Editing a nanobody against a DUF4258 protein

The target is a DUF4258 domain-containing protein from unclassified Ignavibacteria, possibly a single domain of it: MKPIRLSLHAQSYLIKRGFSFAEVESAIRNCEWHLTDQGRYDCRKNFTFEKMWNGVHYSTKQVRPIFVKEENEIVVITVYTYFF

The starting nanobody, numbered sequentially rather than by an antibody scheme, is: QVQLQESGGGLVMTGGSLRLSCAVSGRTSSTYVIAWFRQAPGKEREFVSGMIWSSGITYSADSVKDRFTISRDKTKNTVYLQMNSLKPEDTAVYYCAAINMYTSSGAADPSGADYWGQGTQVTVSS

Modelled complex:
């Protein structure tokens, strides 16, 4: 099982985008991978949220990492979060 | 366990500069963000600036990003907040916090901080 690392770009969003590293790992380890353009993968995992984000209440947060497989690790390039 | 101690607060004139220090002791972790928050009288604690300890990546609130710079000295285990062009609205108690980004979703929310310092008062007079 390859270790998962956040790229510097993905790390830059840790402070403000409302995802945790544990949520990114959970999505990658437990959800189906889909190949996107340019040899990158994504996956999506929904989490119960039930709280305020930017002044609006949402029930669910979806975490969607975009990542590549490297020889010895998985590198997360960016992470999108969606609220609904 | 992490302990945080702020210093460097004081009284300064509008337009002046001040540098706050946050001494970090105990276990350091690659997953921690060290962040500055502030609380003005009658207001809630708000995020100012933060740094991922291991990488040095920083993020600052829009209201201060042109005037405040966060930095660190790893040999002294200390995080600094350089505050320039201070305004009366910057008057607050400034707190240093440690946030574990493995478990916490977004470091700008004070409810996610694992450890807090005692605070240091900054007063900006006109």
């Amino acid at each position: 099982m390859k270790p998962i690392r956040l790229s510097l770009h993905a790390q830059s969003y840790l402070i403000k985008r409302g995802f945790s590293f544990a949520e990114v790992e959970s999505a990658i380890r437990n959800c189906e991978w889909h190949l996107t353009d340019q040899g990158r993968y994504d996956c999506r995992k929904n989490f119960t949220f039930e709280k305020m984000w930017n002044g609006v209440h949402y029930s669910t947060k979806q975490v969607r990492p975009i990542f590549v497989k490297e020889e010895n690790e998985i590198v997360v390039i960016t992470v999108y979060t969606y609220f609904f | 366990q992490v302990q945080l101690q702020e210093s460097g607060g004081g009284l300064v004139m509008t337009g002046g500069s001040l540098r706050l220090s946050c001494a970090v002791s105990g276990r350091t972790s690659s997953t921690y963000v060290i962040a500055w928050f502030r609380q003005a009288p009658g207001k809630e604690r708000e995020f100012v600036s933060g740094m991922i300890w291991s990488s040095g990546i920083t993020y600052s609130a829009d209201s201060v990003k042109d005037r405040f710079t966060i930095s660190r000295d790893k040999t002294k285990n200390t995080v600094y907040l350089q505050m320039n062009s201070l305004k009366p609205e910057d008057t607050a108690v400034y707190y240093c916090a440690a946030i574990n980004m493995y478990t916490s979703s977004g470091a700008a929310d004070p409810s996610g901080a694992d450890y807090w310092g005692q605070g240091t008062q900054v007063t900006v007079s006109s």

The structures here are modeled, so every effect on binding is a prediction rather than a measurement.

1. What do I52L, A108T and G112S do together? The binder's Ile52 touches target Gln11, Ala108 shares a backbone hydrogen bond with target Ile15, and Gly112 has no lasting contact. The variant is a better predicted binder and becomes the parent sequence, which only a better variant replaces. Leu52 also reaches target Leu14, perhaps offsetting the bond lost at 108, but no edit can be credited alone.

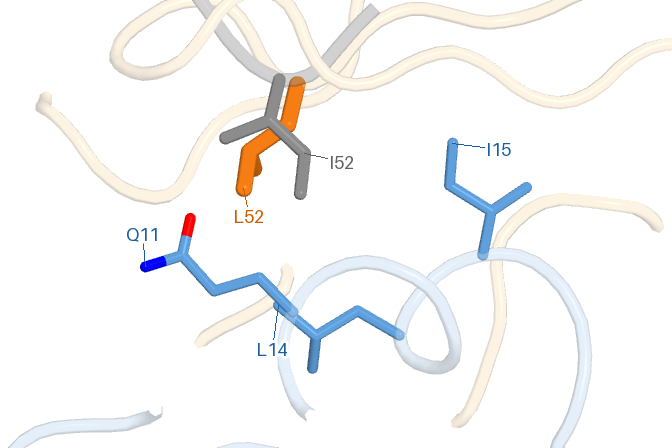
I52L beside target Gln11, Leu14 and Ile15, with the old side chain gray, the new one orange and target residues blue. These views use one predicted model apiece and draw its polar contacts as dashes; the description keeps to bonds found in a majority of the models.

2. What happens with M101W, where methionine rests against target Leu14 and bonds backbone to backbone with target Phe21? This is a far better predicted binder, and the new parent sequence. Tryptophan keeps both contacts and adds packing against Phe21. Its broad ring probably covers this hydrophobic patch more fully.

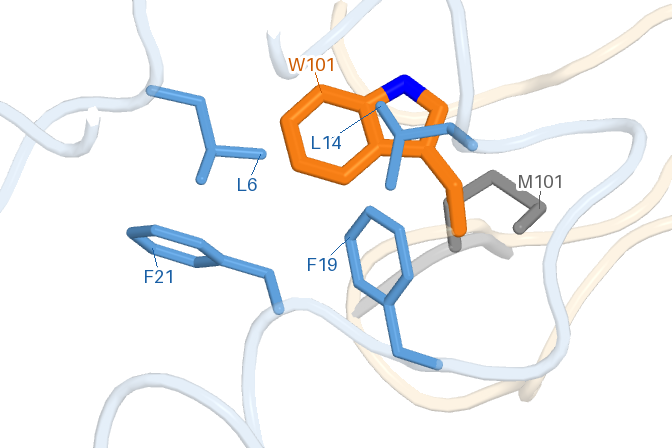
M101W with target Leu6, Leu14, Phe19 and Phe21.

3. How about S105T with A107L? Ser105 lies against target Gly18 and Phe19 and hydrogen-bonds to Glu23 and Lys61, while Ala107 touches target Ile15 and bonds to its backbone. The pair gives a poorer predicted binder. All those hydrogen bonds vanish, and the binder's Val33 and Phe47 lose Ile15, suggesting that added bulk shifts the fit.

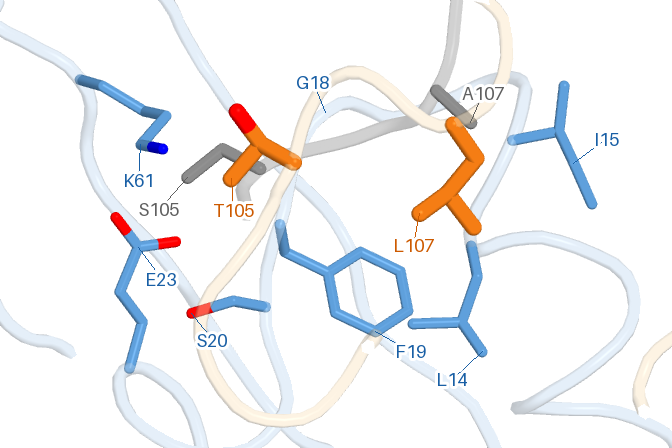
S105T and A107L with target Leu14, Ile15, Gly18, Phe19, Glu23 and Lys61.

4. What follows from Y102L and T103Y? Tyr102 has backbone bonds to target Phe21 and Ala22 and a hydrogen bond to Glu25, while Thr103 grazes target Ser20. Predicted binding is about unchanged, so the parent sequence stays. Leu102 still meets Phe21 and bonds to Ala22, which may be what matters most here.

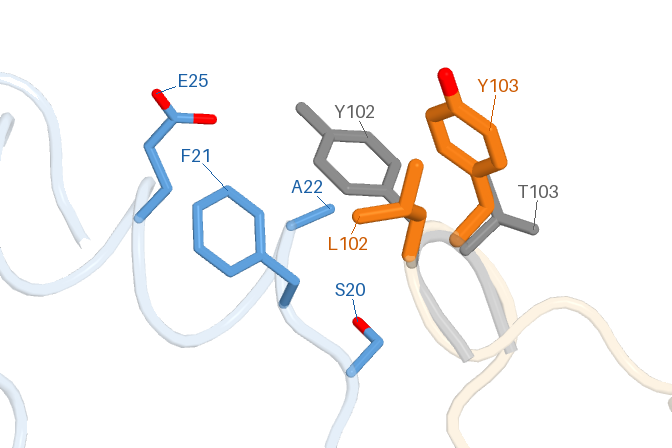
Y102L and T103Y with target Ser20, Phe21, Ala22 and Glu25.

5. Does A113Y matter, given that Ala113 has no lasting target contact? It makes a far poorer predicted binder. Tyrosine finds no partner either, and the binder's Leu52 and Tyr102 lose contacts. Local contacts do not explain this, though the ring may reshape the CDR3 loop.

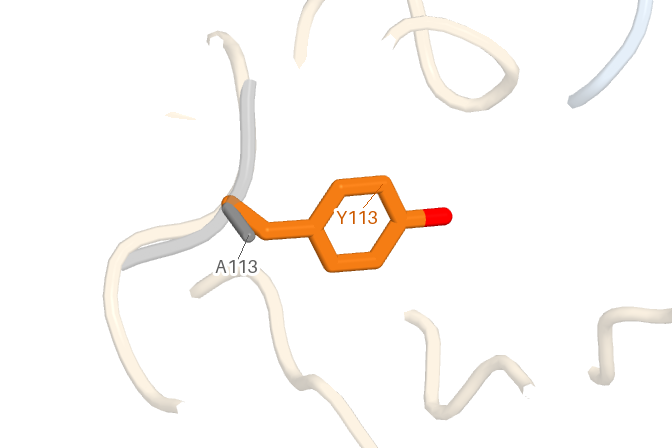
A113Y, with the old binder overlaid on the new pose and no target residue near enough to draw.

6. What if L52R, S105T and A107G come together? Leu52 touches target Gln11, Leu14 and Ile15, Ser105 bonds to target Glu23 and Lys61, and Ala107 sits against Ile15. The result is a far poorer predicted binder, with no reliable placement on the target. A charge among hydrophobic side chains is one possible cause, but the edits cannot be separated.

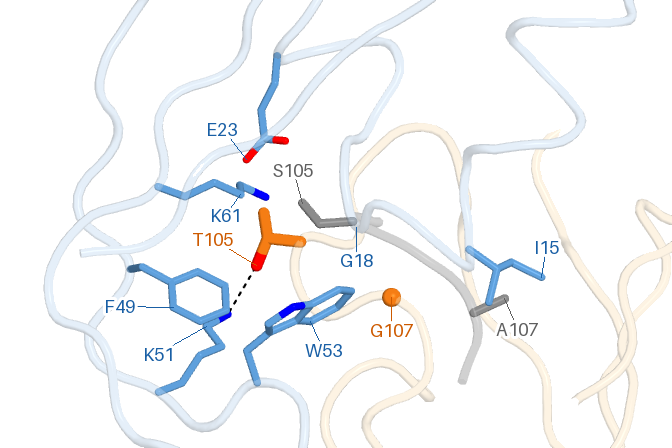
S105T and A107G with target Ile15, Gly18, Glu23 and Lys61.

7. And T103S alone, where threonine only brushes target Ser20? A poorer predicted binder results. Serine grazes target Ala22 instead, and the binder's Tyr102 loses its backbone bond to target Phe21. Perhaps so small a side chain supports the loop less well.

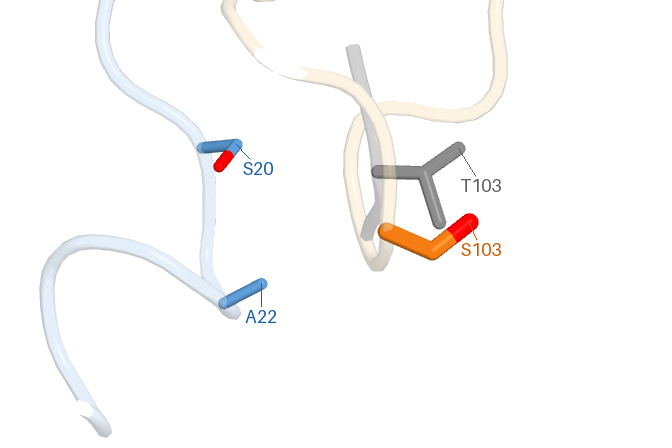
T103S with target Ser20 and Ala22.

8. What does V33M do in CDR1, where valine rests on target Ile15? The variant is a far poorer predicted binder. Methionine still touches Ile15, but the binder's Ala107 loses its backbone bond there and Thr108 its contact. The longer side chain probably crowds its neighbors.

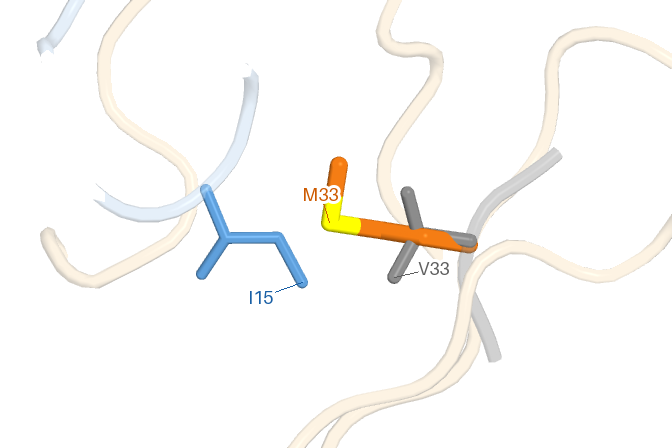
V33M with target Ile15.

9. How does I57V fare, when Ile57 lies against target Gln11 and Ser12? It is a poorer predicted binder. Valine keeps both partners, so the contacts offer no clear explanation, although one carbon fewer may bury less surface.

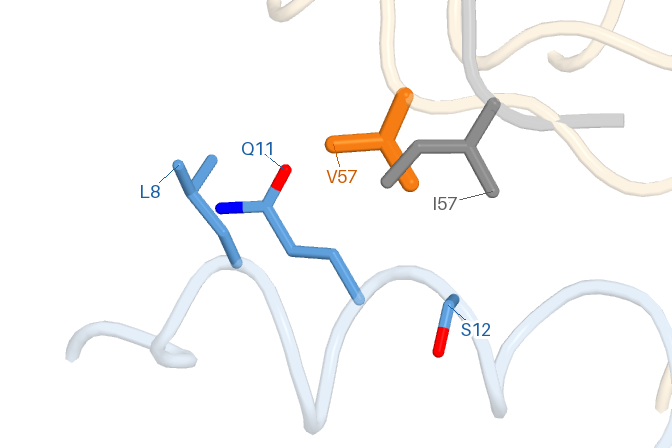
I57V with target Leu8, Gln11 and Ser12.

10. What comes of S55T and W101Q? Ser55 skims target Gln11, and Trp101 covers target Leu14 and Phe21. This variant is a far poorer predicted binder and cannot be placed with confidence. Polar glutamine on the hydrophobic patch is the likelier cause, given the second variant, though S55T may contribute.

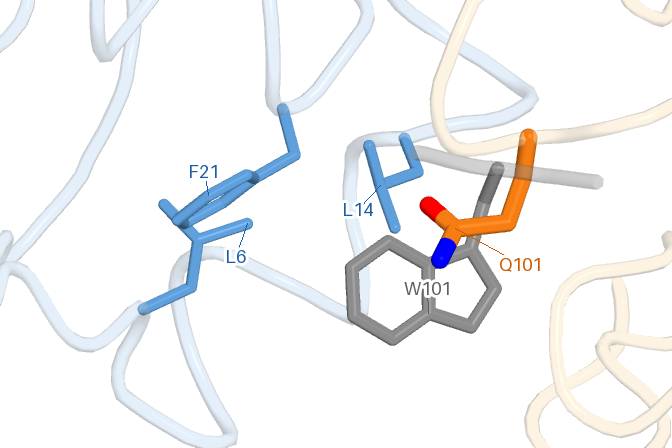
W101Q with target Leu6, Leu14 and Phe21.

11. What about G106P with T108Q? Gly106 shares a backbone bond with target Phe19, and Thr108 touches target Ile15. Together they make a far better predicted binder, which becomes the parent sequence. Pro106 gives up that bond but nestles against target Gly18, Phe49 and Trp53, while Gln108 bonds to the Ile15 backbone and touches Trp53. Reaching this aromatic patch probably helps, as may a stiffer loop.

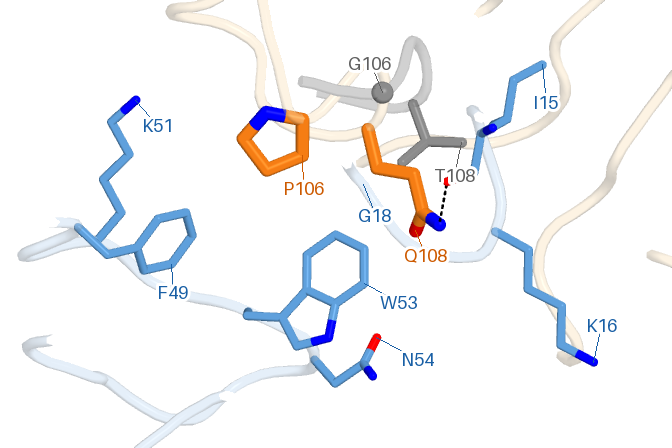
G106P and T108Q with target Ile15, Gly18, Phe49 and Trp53.

12. Where do L52I and P106G lead? Leu52 contacts target Gln11, Leu14 and Ile15, and Pro106 meets target Gly18, Phe49 and Trp53. They lead to a far poorer predicted binder. Ile52 loses Gln11 and Gly106 loses both aromatic rings. Gln108 remains, so it apparently cannot sustain the gain without Leu52, Pro106 or both.

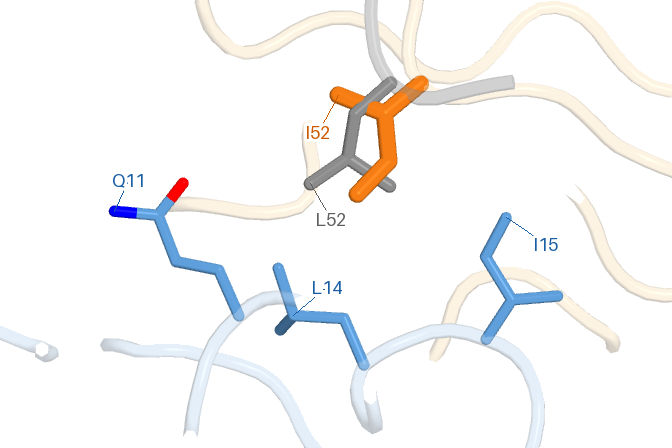
L52I with target Gln11, Leu14 and Ile15.

13. What is the effect of Y59Q and Q108D? Tyr59 lies along target Ile15 and Lys16, while Gln108 bonds to the Ile15 backbone and touches target Trp53. The variant is a poorer predicted binder. Gln59 keeps both partners, but Asp108 hardly reaches its own. Being shorter and lacking a side-chain hydrogen-bond donor, aspartate is the likelier cause.

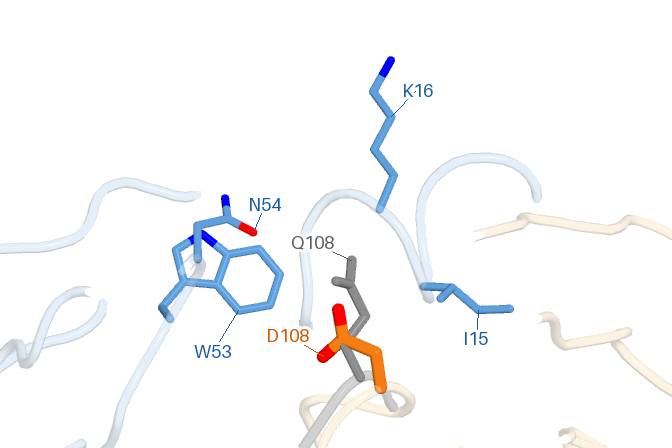
Q108D with target Ile15, Lys16, Trp53 and Asn54.

14. What does Y102E change, where tyrosine touches target Phe21 and shares a backbone bond with Ala22? It is neither a clearly better nor a clearly poorer predicted binder, and is not kept. Glutamate preserves both contacts, as leucine did, suggesting that the backbone counts for more than the side chain.

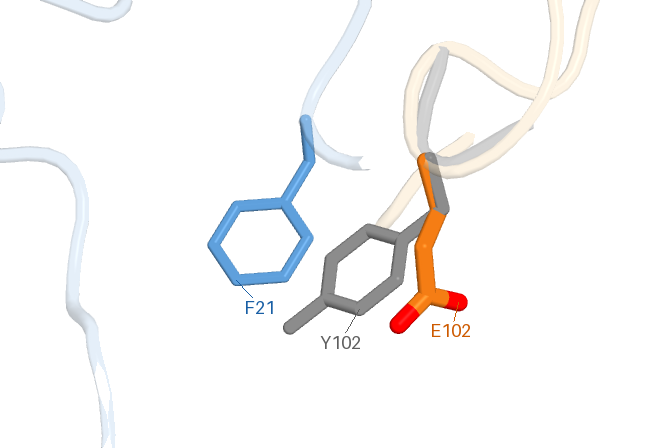
Y102E with target Phe21.

15. How do Y59S, S104D and P106R combine? Tyr59 touches target Ile15 and Lys16, Ser104 grazes target Ser20, and Pro106 meets target Gly18, Phe49 and Trp53. Out comes a far poorer predicted binder. Ser59 and Asp104 keep their partners, but Arg106 retains only Phe49 and sits near target Lys51. Lost packing and repulsion between positive charges are plausible causes.

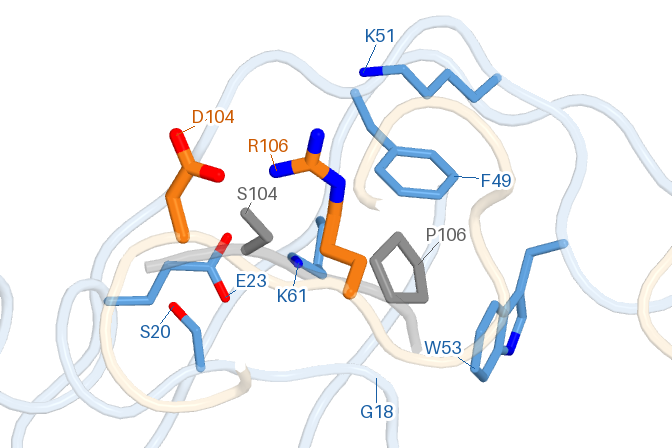
P106R and S104D with target Gly18, Ser20, Phe49, Lys51 and Trp53.

16. What happens with L52A and I57Y? Leu52 touches target Gln11, Leu14 and Ile15, and Ile57 touches target Ser12. The variant is about as good a predicted binder as the parent sequence, which stays. Ala52 only brushes Ile15, while Tyr57 extends to target Leu8, so one change may offset the other.

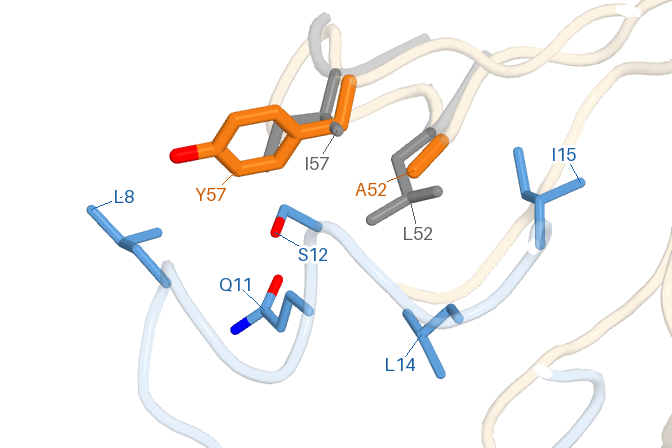
I57Y and L52A with target Leu8, Gln11, Ser12, Leu14 and Ile15.

17. And L52M with S111F? Leu52 has the same partners, and Ser111 grazes target Lys51. This is a far poorer predicted binder. Met52 loses target Gln11, and Phe111 finds no lasting contact. Since alanine at 52 was tolerated alongside Tyr57, the Gln11 loss seems insufficient, and the new ring may disturb CDR3.

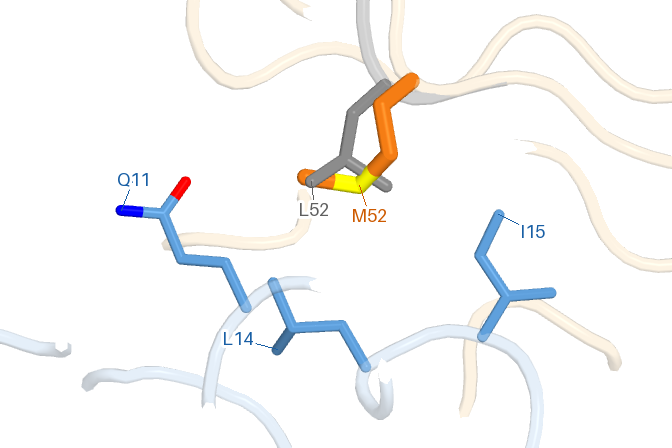
L52M with target Gln11, Leu14 and Ile15.

The best design is variant 11, a far better predicted binder than the start, with a confidently modeled interface. It carries I52L, M101W, G106P, A108Q and G112S: QVQLQESGGGLVMTGGSLRLSCAVSGRTSSTYVIAWFRQAPGKEREFVSGMLWSSGITYSADSVKDRFTISRDKTKNTVYLQMNSLKPEDTAVYYCAAINWYTSSPAQDPSSADYWGQGTQVTVSS

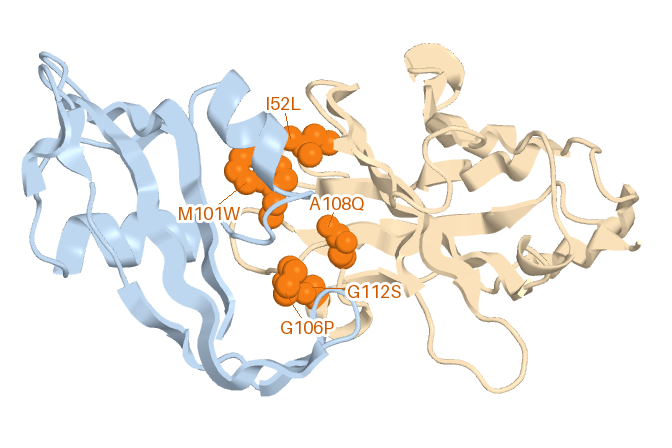
The final complex, with the target pale blue, the binder pale orange and the side chains that differ from the start as orange spheres.

What does this target want? The predictions favor a large aromatic side chain at binder position 101, covering target Leu6, Gln11, Leu14 and Phe21, which is the clearest gain from a single edit. They favor Pro106 against target Phe49 and Trp53 together with Gln108, long enough to bond to the Ile15 backbone, and a small hydroxyl at 105 for target Glu23 and Lys61. The binder's Val33, Phe47, Leu52, Tyr59 and Ala107 surround target Ile15 with largely hydrophobic surface. Position 57 seems to prefer something larger than valine, while 102 accepts varied side chains with its backbone bond intact.

The predictions disfavor methionine at 33, serine at 103 and tyrosine at 113. Less certainly, because these came with other edits, they argue against extra bulk at 105, 107 and 111, a polar residue at 101, aspartate at 108, and positive charge at 52 or 106.